How can a binder cover a patch of aromatic and aliphatic side chains while satisfying the charged groups around it? That is the problem a nanobody faces on this target, a SarA/SarZ/Rot-like helix-turn-helix transcriptional regulator from Mammaliicoccus sciuri.

Target: MKVEEFIEYELHRKIFLTPIKDNYQLTRDELLLLGIFQKFDYINEVYLTDFIYLANKYQLHYTKPLKSLASKNFFKKKRLIEDERTVILYDINYRKINDIFNHINSEIFN

Starting nanobody: QVQLVESGGGLVQAGGSLRLSCAASGSTISNDVVGWYRQAPGKQRELVAAIFPNGNAGYADSVKGRFTLSRDNAKNTVYLQMNSLKPEDTAVYYCNVLFRNDYWGQGTQVTVSS

In silico complex, binder last:
């Protein structure tokens, strides 16, 4: 990718983000976190600290978007009985995530 | 750019064990999330287990309790210990780094006979 192509994308990215927000009620930050979840591809449980490690590696905002995604039933959280400081993300709704991404690819990016 | 080579596959009877290796060259993978994937004939490749740099691992329900991931950063290698193998585990197994999505290796065949 040339720098001019990157600049054109950055100047016009709202063309993609606006219909995503309108049709799915997802912000840019939420969409990016769903992209991380999609890479786990039916892994049943993920430690919250491991998810945050990935979010931090890519400099993503995660606190409010994770709370929002949980309220939208993309996943649940639980604490381990033996260590209440350990939080597990579980019941990750991979089918919902994949269906949304397929619709975005076919309806907005295509 | 990282090159990954899978090994350790073979033919084993149901209930048996195999240990797969994922050896990396060209780049260090110690800071990467490494996944083991499998692909049965006519099916899509699926992630079965992933290991984080700190050694935490996640597993698909179909393998949880039977498969164990580990890593040896000094050898730039990730291992998949497969126990209590079932015929349903028959597939070509691949490793890859999540979020870099580099080239896929040839994989290593695992065949579990009943």

All structures here are predicted, and the binding verdicts are computed from them, not measured. Numbering runs sequentially along each chain. Mutations are always in the binder, made on the best version so far, called the working design.

Q: In CDR2, Phe52 rests against target Phe40, Asp50 and Leu54, while Gly58 grazes target Ile43 and Glu45. Are Phe52 to Leu and Gly58 to Ala tolerated together?

A: No, predicted affinity falls sharply. No reliable binding mode emerges, so contacts cannot show which mutation is responsible.

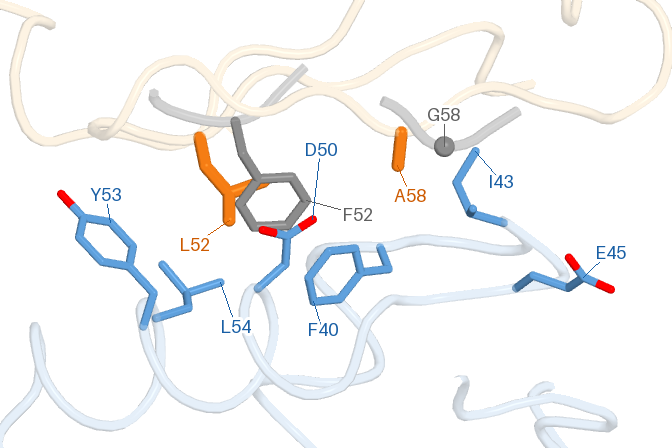
Phe52 to Leu and Gly58 to Ala (old side chains gray, new orange), with target Phe40, Ile43, Asp50 and Leu54 in blue. Here and below, any dashes link polar atoms that lie close in one sampled model; the text goes by what most predictions agree on, which may be fewer bonds.

Q: Ala50 in CDR2 only just reaches target Ile43. Does Ala50 to Met enhance affinity?

A: Yes, modelled affinity is enhanced, and Met50 joins the working design. It lies against target Phe40 and Ile43, probably covering nonpolar surface that alanine leaves open. The gain comes even though binder Asp32 loses its salt bridge to target Lys57 and binder Asn54 its hydrogen bond to target Asp50.

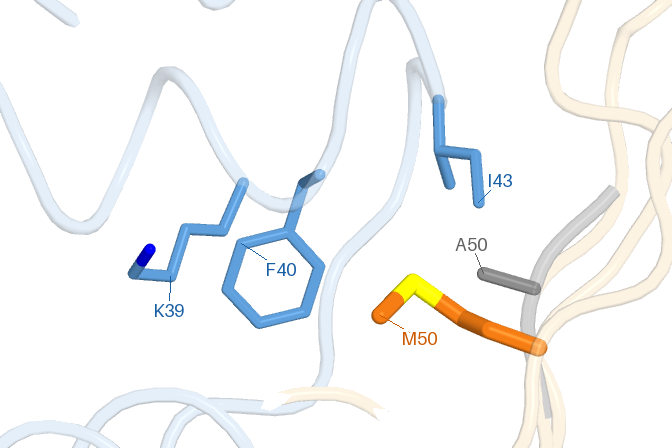
Ala50 to Met beside target Lys39, Phe40 and Ile43.

Q: Phe52 now touches target Phe40, Asp50, Tyr53 and Leu54. What does Phe52 to His do to the interaction?

A: It greatly loosens the predicted interaction, leaving no dependable pose. Histidine's smaller, more polar ring presumably suits this largely hydrophobic spot poorly.

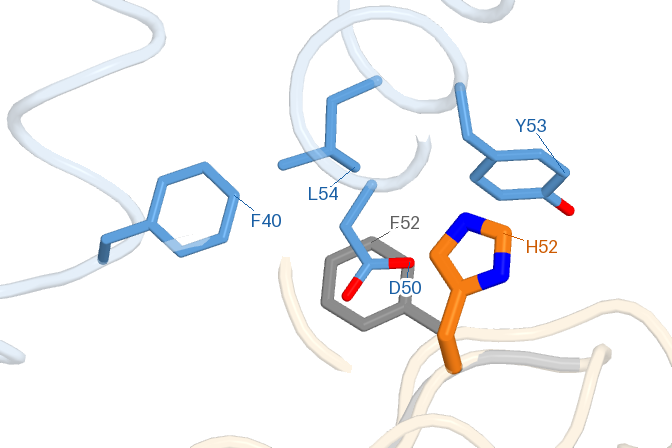
Phe52 to His, overlaid on the earlier pose, with target Phe40, Asp50, Tyr53 and Leu54.

Q: Pro53 in CDR2 leans on target Tyr53, and Phe99 in CDR3 on target Lys39, Leu54, Lys57 and Tyr58. Is Pro53 to Glu with Phe99 to Trp an upgrade?

A: No, it is a predicted downgrade. Glu53 keeps the tyrosine contact and adds a hydrogen bond, while Trp99 meets target Ile36, Lys39 and Tyr58. These contacts do not clearly explain the decline, though losing proline's rigidity might contribute.

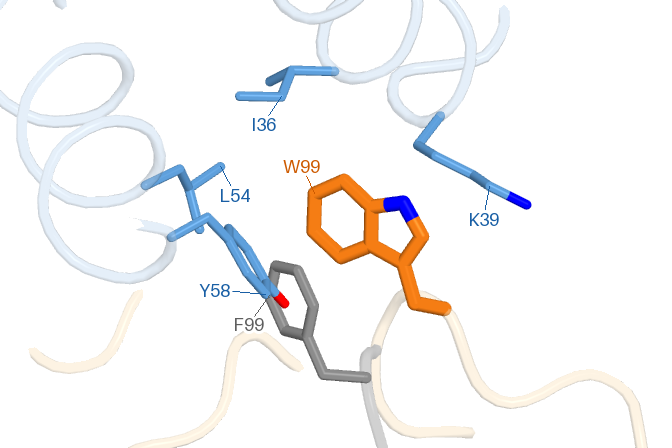
Phe99 to Trp, with the old binder overlaid on the new pose, near target Ile36, Lys39, Leu54 and Tyr58.

Q: Asp32 in CDR1 has no steady partner, and Phe99 still contacts target Lys39, Leu54, Lys57 and Tyr58. Are Asp32 to Glu and Phe99 to Val tolerated?

A: Yes, and computed affinity even improves, so both are kept. Glu32 forms a salt bridge with target Lys57, plausibly through its longer reach. Val99 sits against target Lys57 and Tyr58, and backbone hydrogen bonds appear elsewhere. Neither mutation can be credited alone.

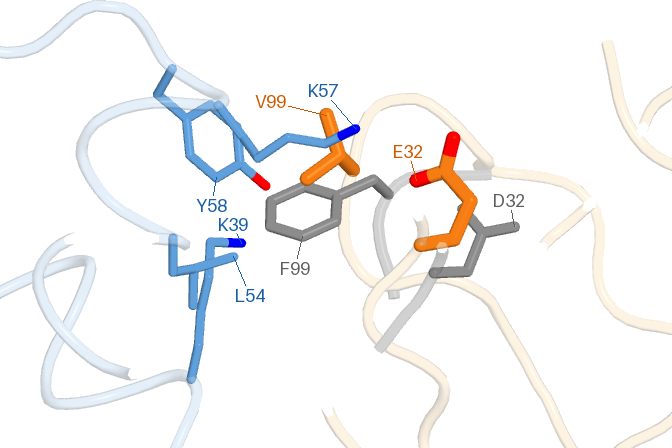
Asp32 to Glu and Phe99 to Val with target Lys39, Leu54, Lys57 and Tyr58.

Q: Asn31 in CDR1 makes backbone hydrogen bonds with target Tyr53 and Lys57, and binder Pro53 touches that same tyrosine. Does Asn31 to Ser with Pro53 to Ser enhance affinity?

A: No, expected affinity is much diminished, and the binder cannot be placed with confidence. Serine may relax a loop that proline holds in shape, although either mutation could be responsible.

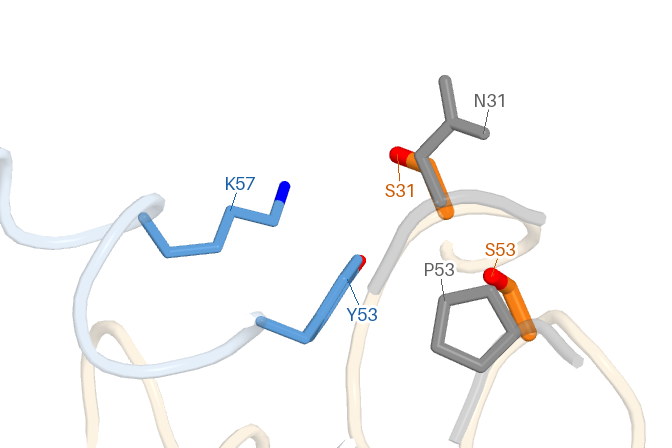
Asn31 to Ser and Pro53 to Ser near target Tyr53 and Lys57.

Q: Asn31 has those same backbone bonds, while Asn54 in CDR2 merely brushes target Asp50. What do Asn31 to Asp and Asn54 to Ser do?

A: They tighten the modelled interaction, and both enter the working design. Asp31 keeps the backbone bond to target Tyr53 and forms a salt bridge with target Lys57. Ser54 hydrogen-bonds to target Asp50. Either the charge pairing or the compact donor may help, as may new packing by binder Phe52 and Leu98.

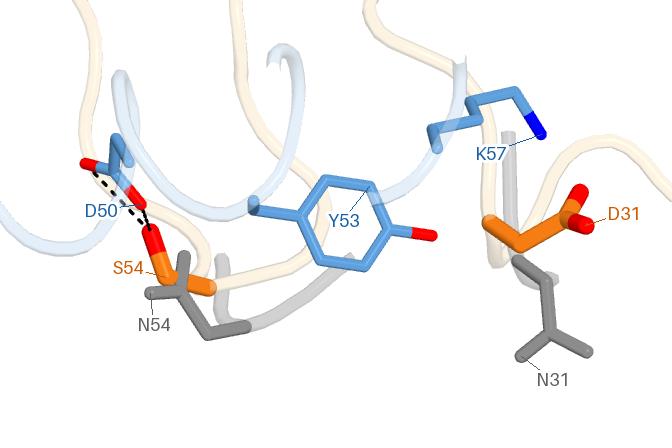
Asn31 to Asp and Asn54 to Ser with target Asp50, Tyr53 and Lys57.

Q: Ser54 and its CDR2 neighbour Asn56 both hydrogen-bond to target Asp50, and Asn56 also lies against target Tyr47. Is Ser54 to Arg with Asn56 to Tyr an upgrade?

A: No, it is a severe predicted downgrade, with no trustworthy pose. Arginine could complement the aspartate, but two bulky replacements may simply not fit.

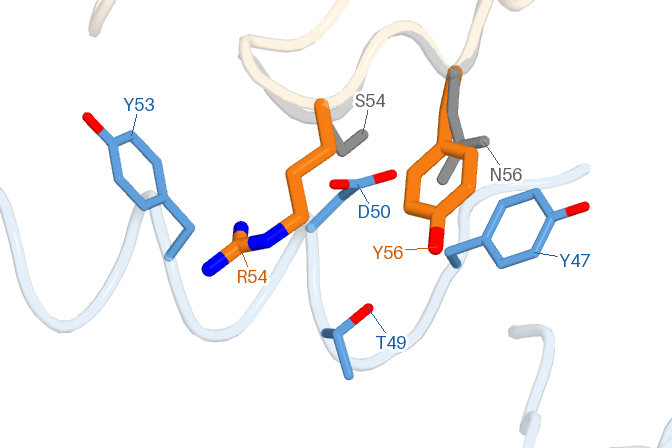
Ser54 to Arg and Asn56 to Tyr, overlaid on the earlier pose, with target Tyr47, Asp50 and Tyr53.

Q: Phe52 now nestles among target Phe40, Val46, Asp50 and Leu54. Is Phe52 to Met tolerated without loss of affinity?

A: No, much of the predicted affinity is lost. Met52 retains only the aspartate contact, suggesting that a flexible hydrophobic chain cannot replace a broad, flat ring.

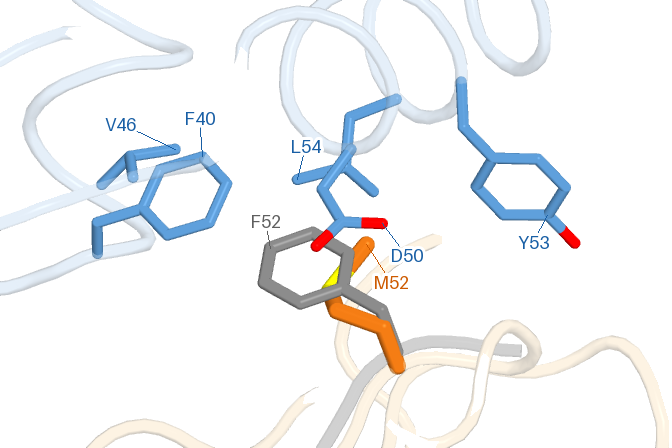
Phe52 to Met among target Phe40, Val46, Asp50 and Leu54.

Q: Starting from those same phenylalanine contacts, does Phe52 to Ile enhance affinity?

A: No, computed affinity is greatly diminished, and the binding mode is uncertain. Isoleucine is nonpolar but shorter and branched, so shape again seems to matter.

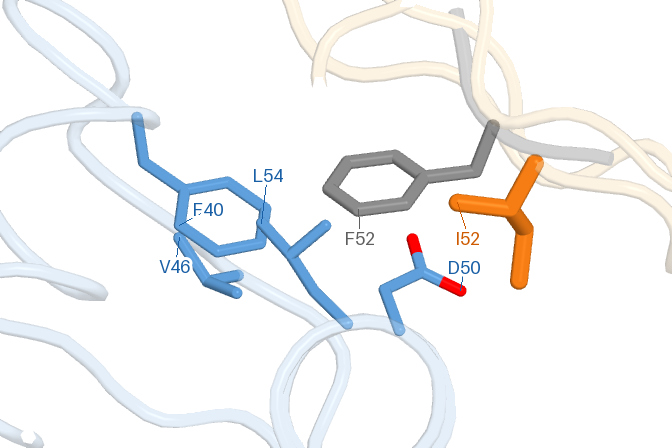
Phe52 to Ile among target Phe40, Val46, Asp50 and Leu54.

Q: Asn56 engages target Tyr47 and Asp50, and Val99 touches target Tyr58. What do Asn56 to Asp and Val99 to Ile do?

A: They loosen the predicted interaction considerably. Ile99 contacts target Lys57 and Tyr58, but Asp56 puts negative charge beside target Asp50, which also loses its bond to binder Ser54. Repulsion is the likely cause, though it is not tested alone.

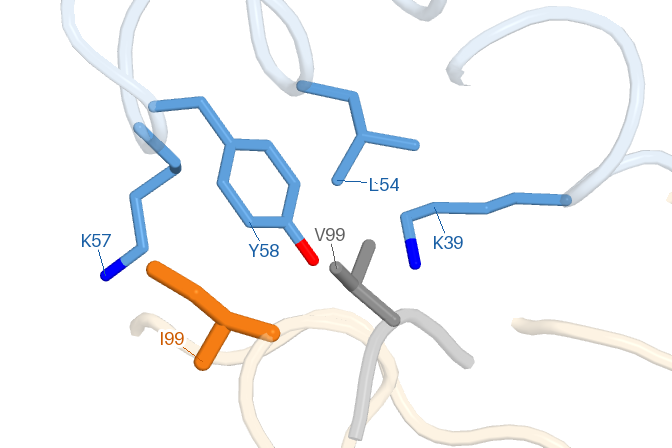
Val99 to Ile near target Lys39, Leu54, Lys57 and Tyr58.

Q: In CDR3, Leu98 lies against target Lys39 and Phe40, and Val99 against target Tyr58. Is Leu98 to Asn with Val99 to Ser an upgrade?

A: No, it is modelled as a steep downgrade. Both new residues only skim the target, probably because small polar groups cover this surface poorly.

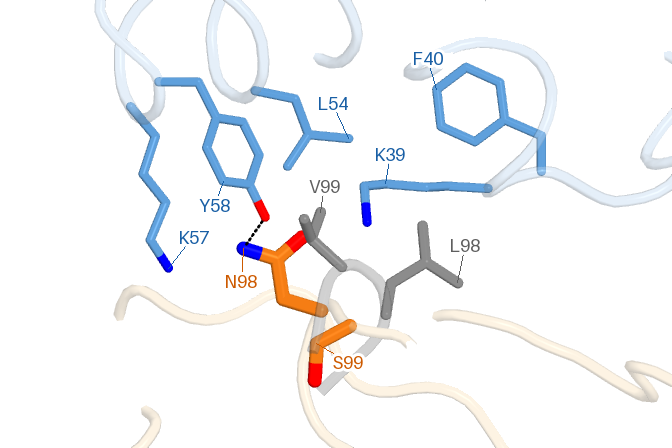
Leu98 to Asn and Val99 to Ser with target Lys39, Phe40 and Tyr58.

Q: Phe52 meets target Phe40, Val46, Asp50 and Leu54, and Ser54 bonds to that aspartate. Are Phe52 to Gly and Ser54 to Gly tolerated?

A: No, expected affinity drops heavily. Gly52 scarcely reaches target Asp50, Gly54 has no steady contact, and binder Asn56 loses its hydrogen bond. Removing both side chains likely leaves a gap and a floppier loop.

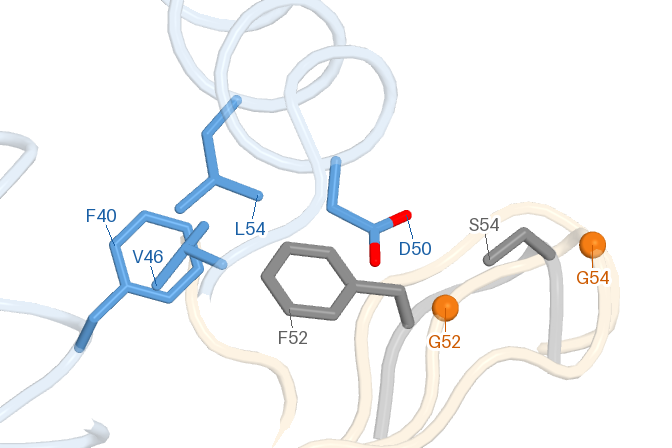
Phe52 to Gly and Ser54 to Gly with target Phe40, Val46, Asp50 and Leu54.

Q: Leu98 contacts target Lys39 and Phe40. Does Leu98 to Asp enhance affinity?

A: No, predicted affinity is far lower. Asp98 only grazes target Lys39 and Tyr58, forming no salt bridge, and binder Val99 loses its packing. This position appears to need nonpolar contact despite the nearby lysine.

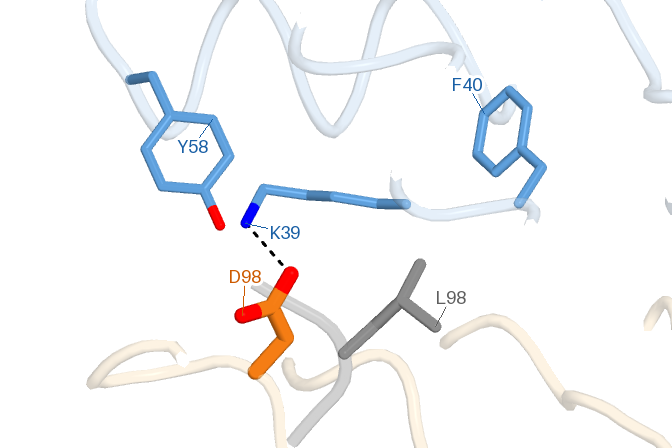
Leu98 to Asp beside target Lys39, Phe40 and Tyr58.

Q: Val99 rests on target Tyr58. What does Val99 to Phe do to the interaction?

A: Nothing notable; the modelled interaction holds, and the working design keeps valine. Phe99 adds contacts with target Gly35, Ile36 and Lys39, while binder Asp31 loses its salt bridge, so the effects may cancel.

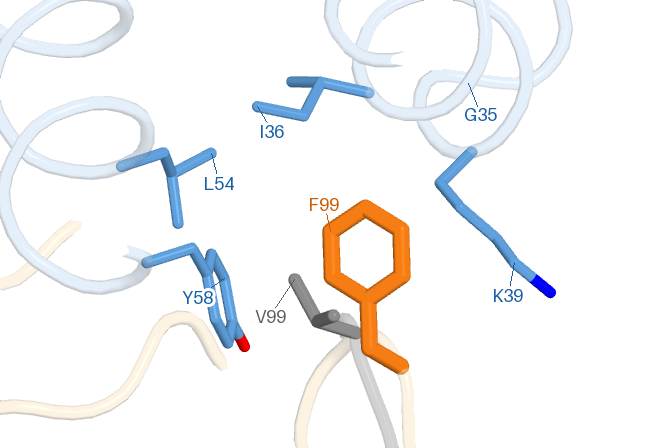
Val99 to Phe near target Gly35, Ile36, Lys39 and Tyr58.

Q: Ser54 hydrogen-bonds to target Asp50. Is Ser54 to Val an upgrade?

A: No, it is a large computed downgrade. Val54 hardly touches the aspartate, and binder Asp31 loses its salt bridge. A branched side chain with no hydrogen-bond donor is probably a poor neighbour for the target's carboxylate.

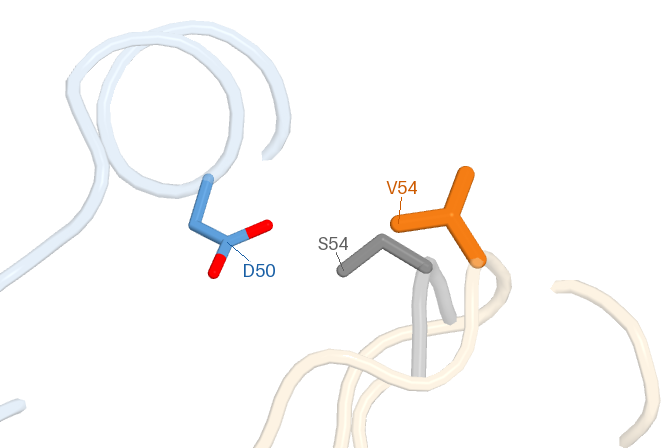
Ser54 to Val beside target Asp50.

Q: Asn56 engages target Tyr47 and Asp50, and Leu98 meets target Lys39 and Phe40. Are Asn56 to Leu and Leu98 to Glu tolerated?

A: No, predicted affinity falls steeply, and no convincing complex emerges. One mutation removes a hydrogen-bond donor and the other puts charge at a packing position; either could be the cause.

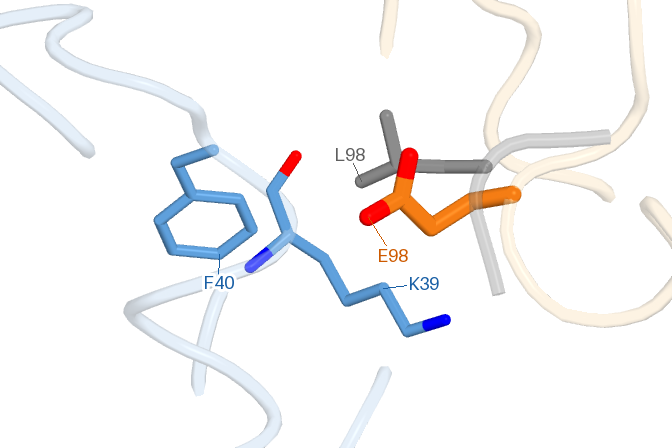
Leu98 to Glu, overlaid on the earlier pose, with target Lys39 and Phe40.

The best design combines Asn31 to Asp, Asp32 to Glu, Ala50 to Met, Asn54 to Ser and Phe99 to Val. Its interface is modelled with confidence, and it is predicted to bind far better than the starting nanobody.

Final sequence: QVQLVESGGGLVQAGGSLRLSCAASGSTISDEVVGWYRQAPGKQRELVAMIFPSGNAGYADSVKGRFTLSRDNAKNTVYLQMNSLKPEDTAVYYCNVLVRNDYWGQGTQVTVSS

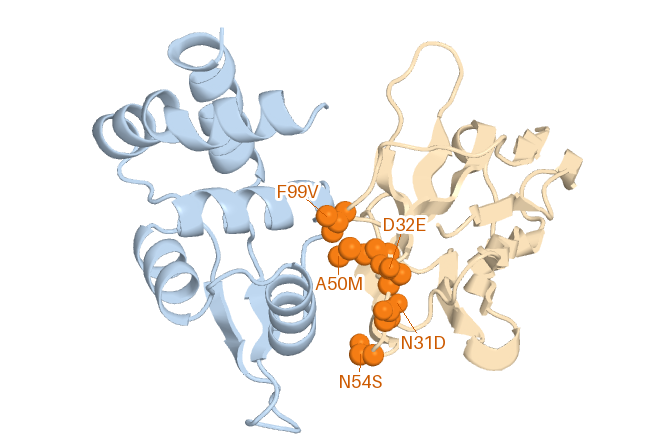
The final complex, with the target pale blue, the binder pale orange and the mutated side chains as orange spheres.

The predictions favor a hydrophobic centre in which binder Met50, Phe52, Leu98 and framework Leu47 surround target Phe40. Binder position 52 appears to need phenylalanine's ring, whereas position 99 accepts valine or phenylalanine. Around that centre, they favor compact donors, binder Ser54 and Asn56, facing target Asp50, and acidic residues at binder positions 31 and 32 facing target Lys57. Binder Pro53 seems worth keeping, although the evidence for it, for Asn56 and for the acidic pair comes from double mutations. They argue against replacing Phe52, making position 98 polar or charged, and placing bulky, greasy or negative side chains at binder positions 54 and 56.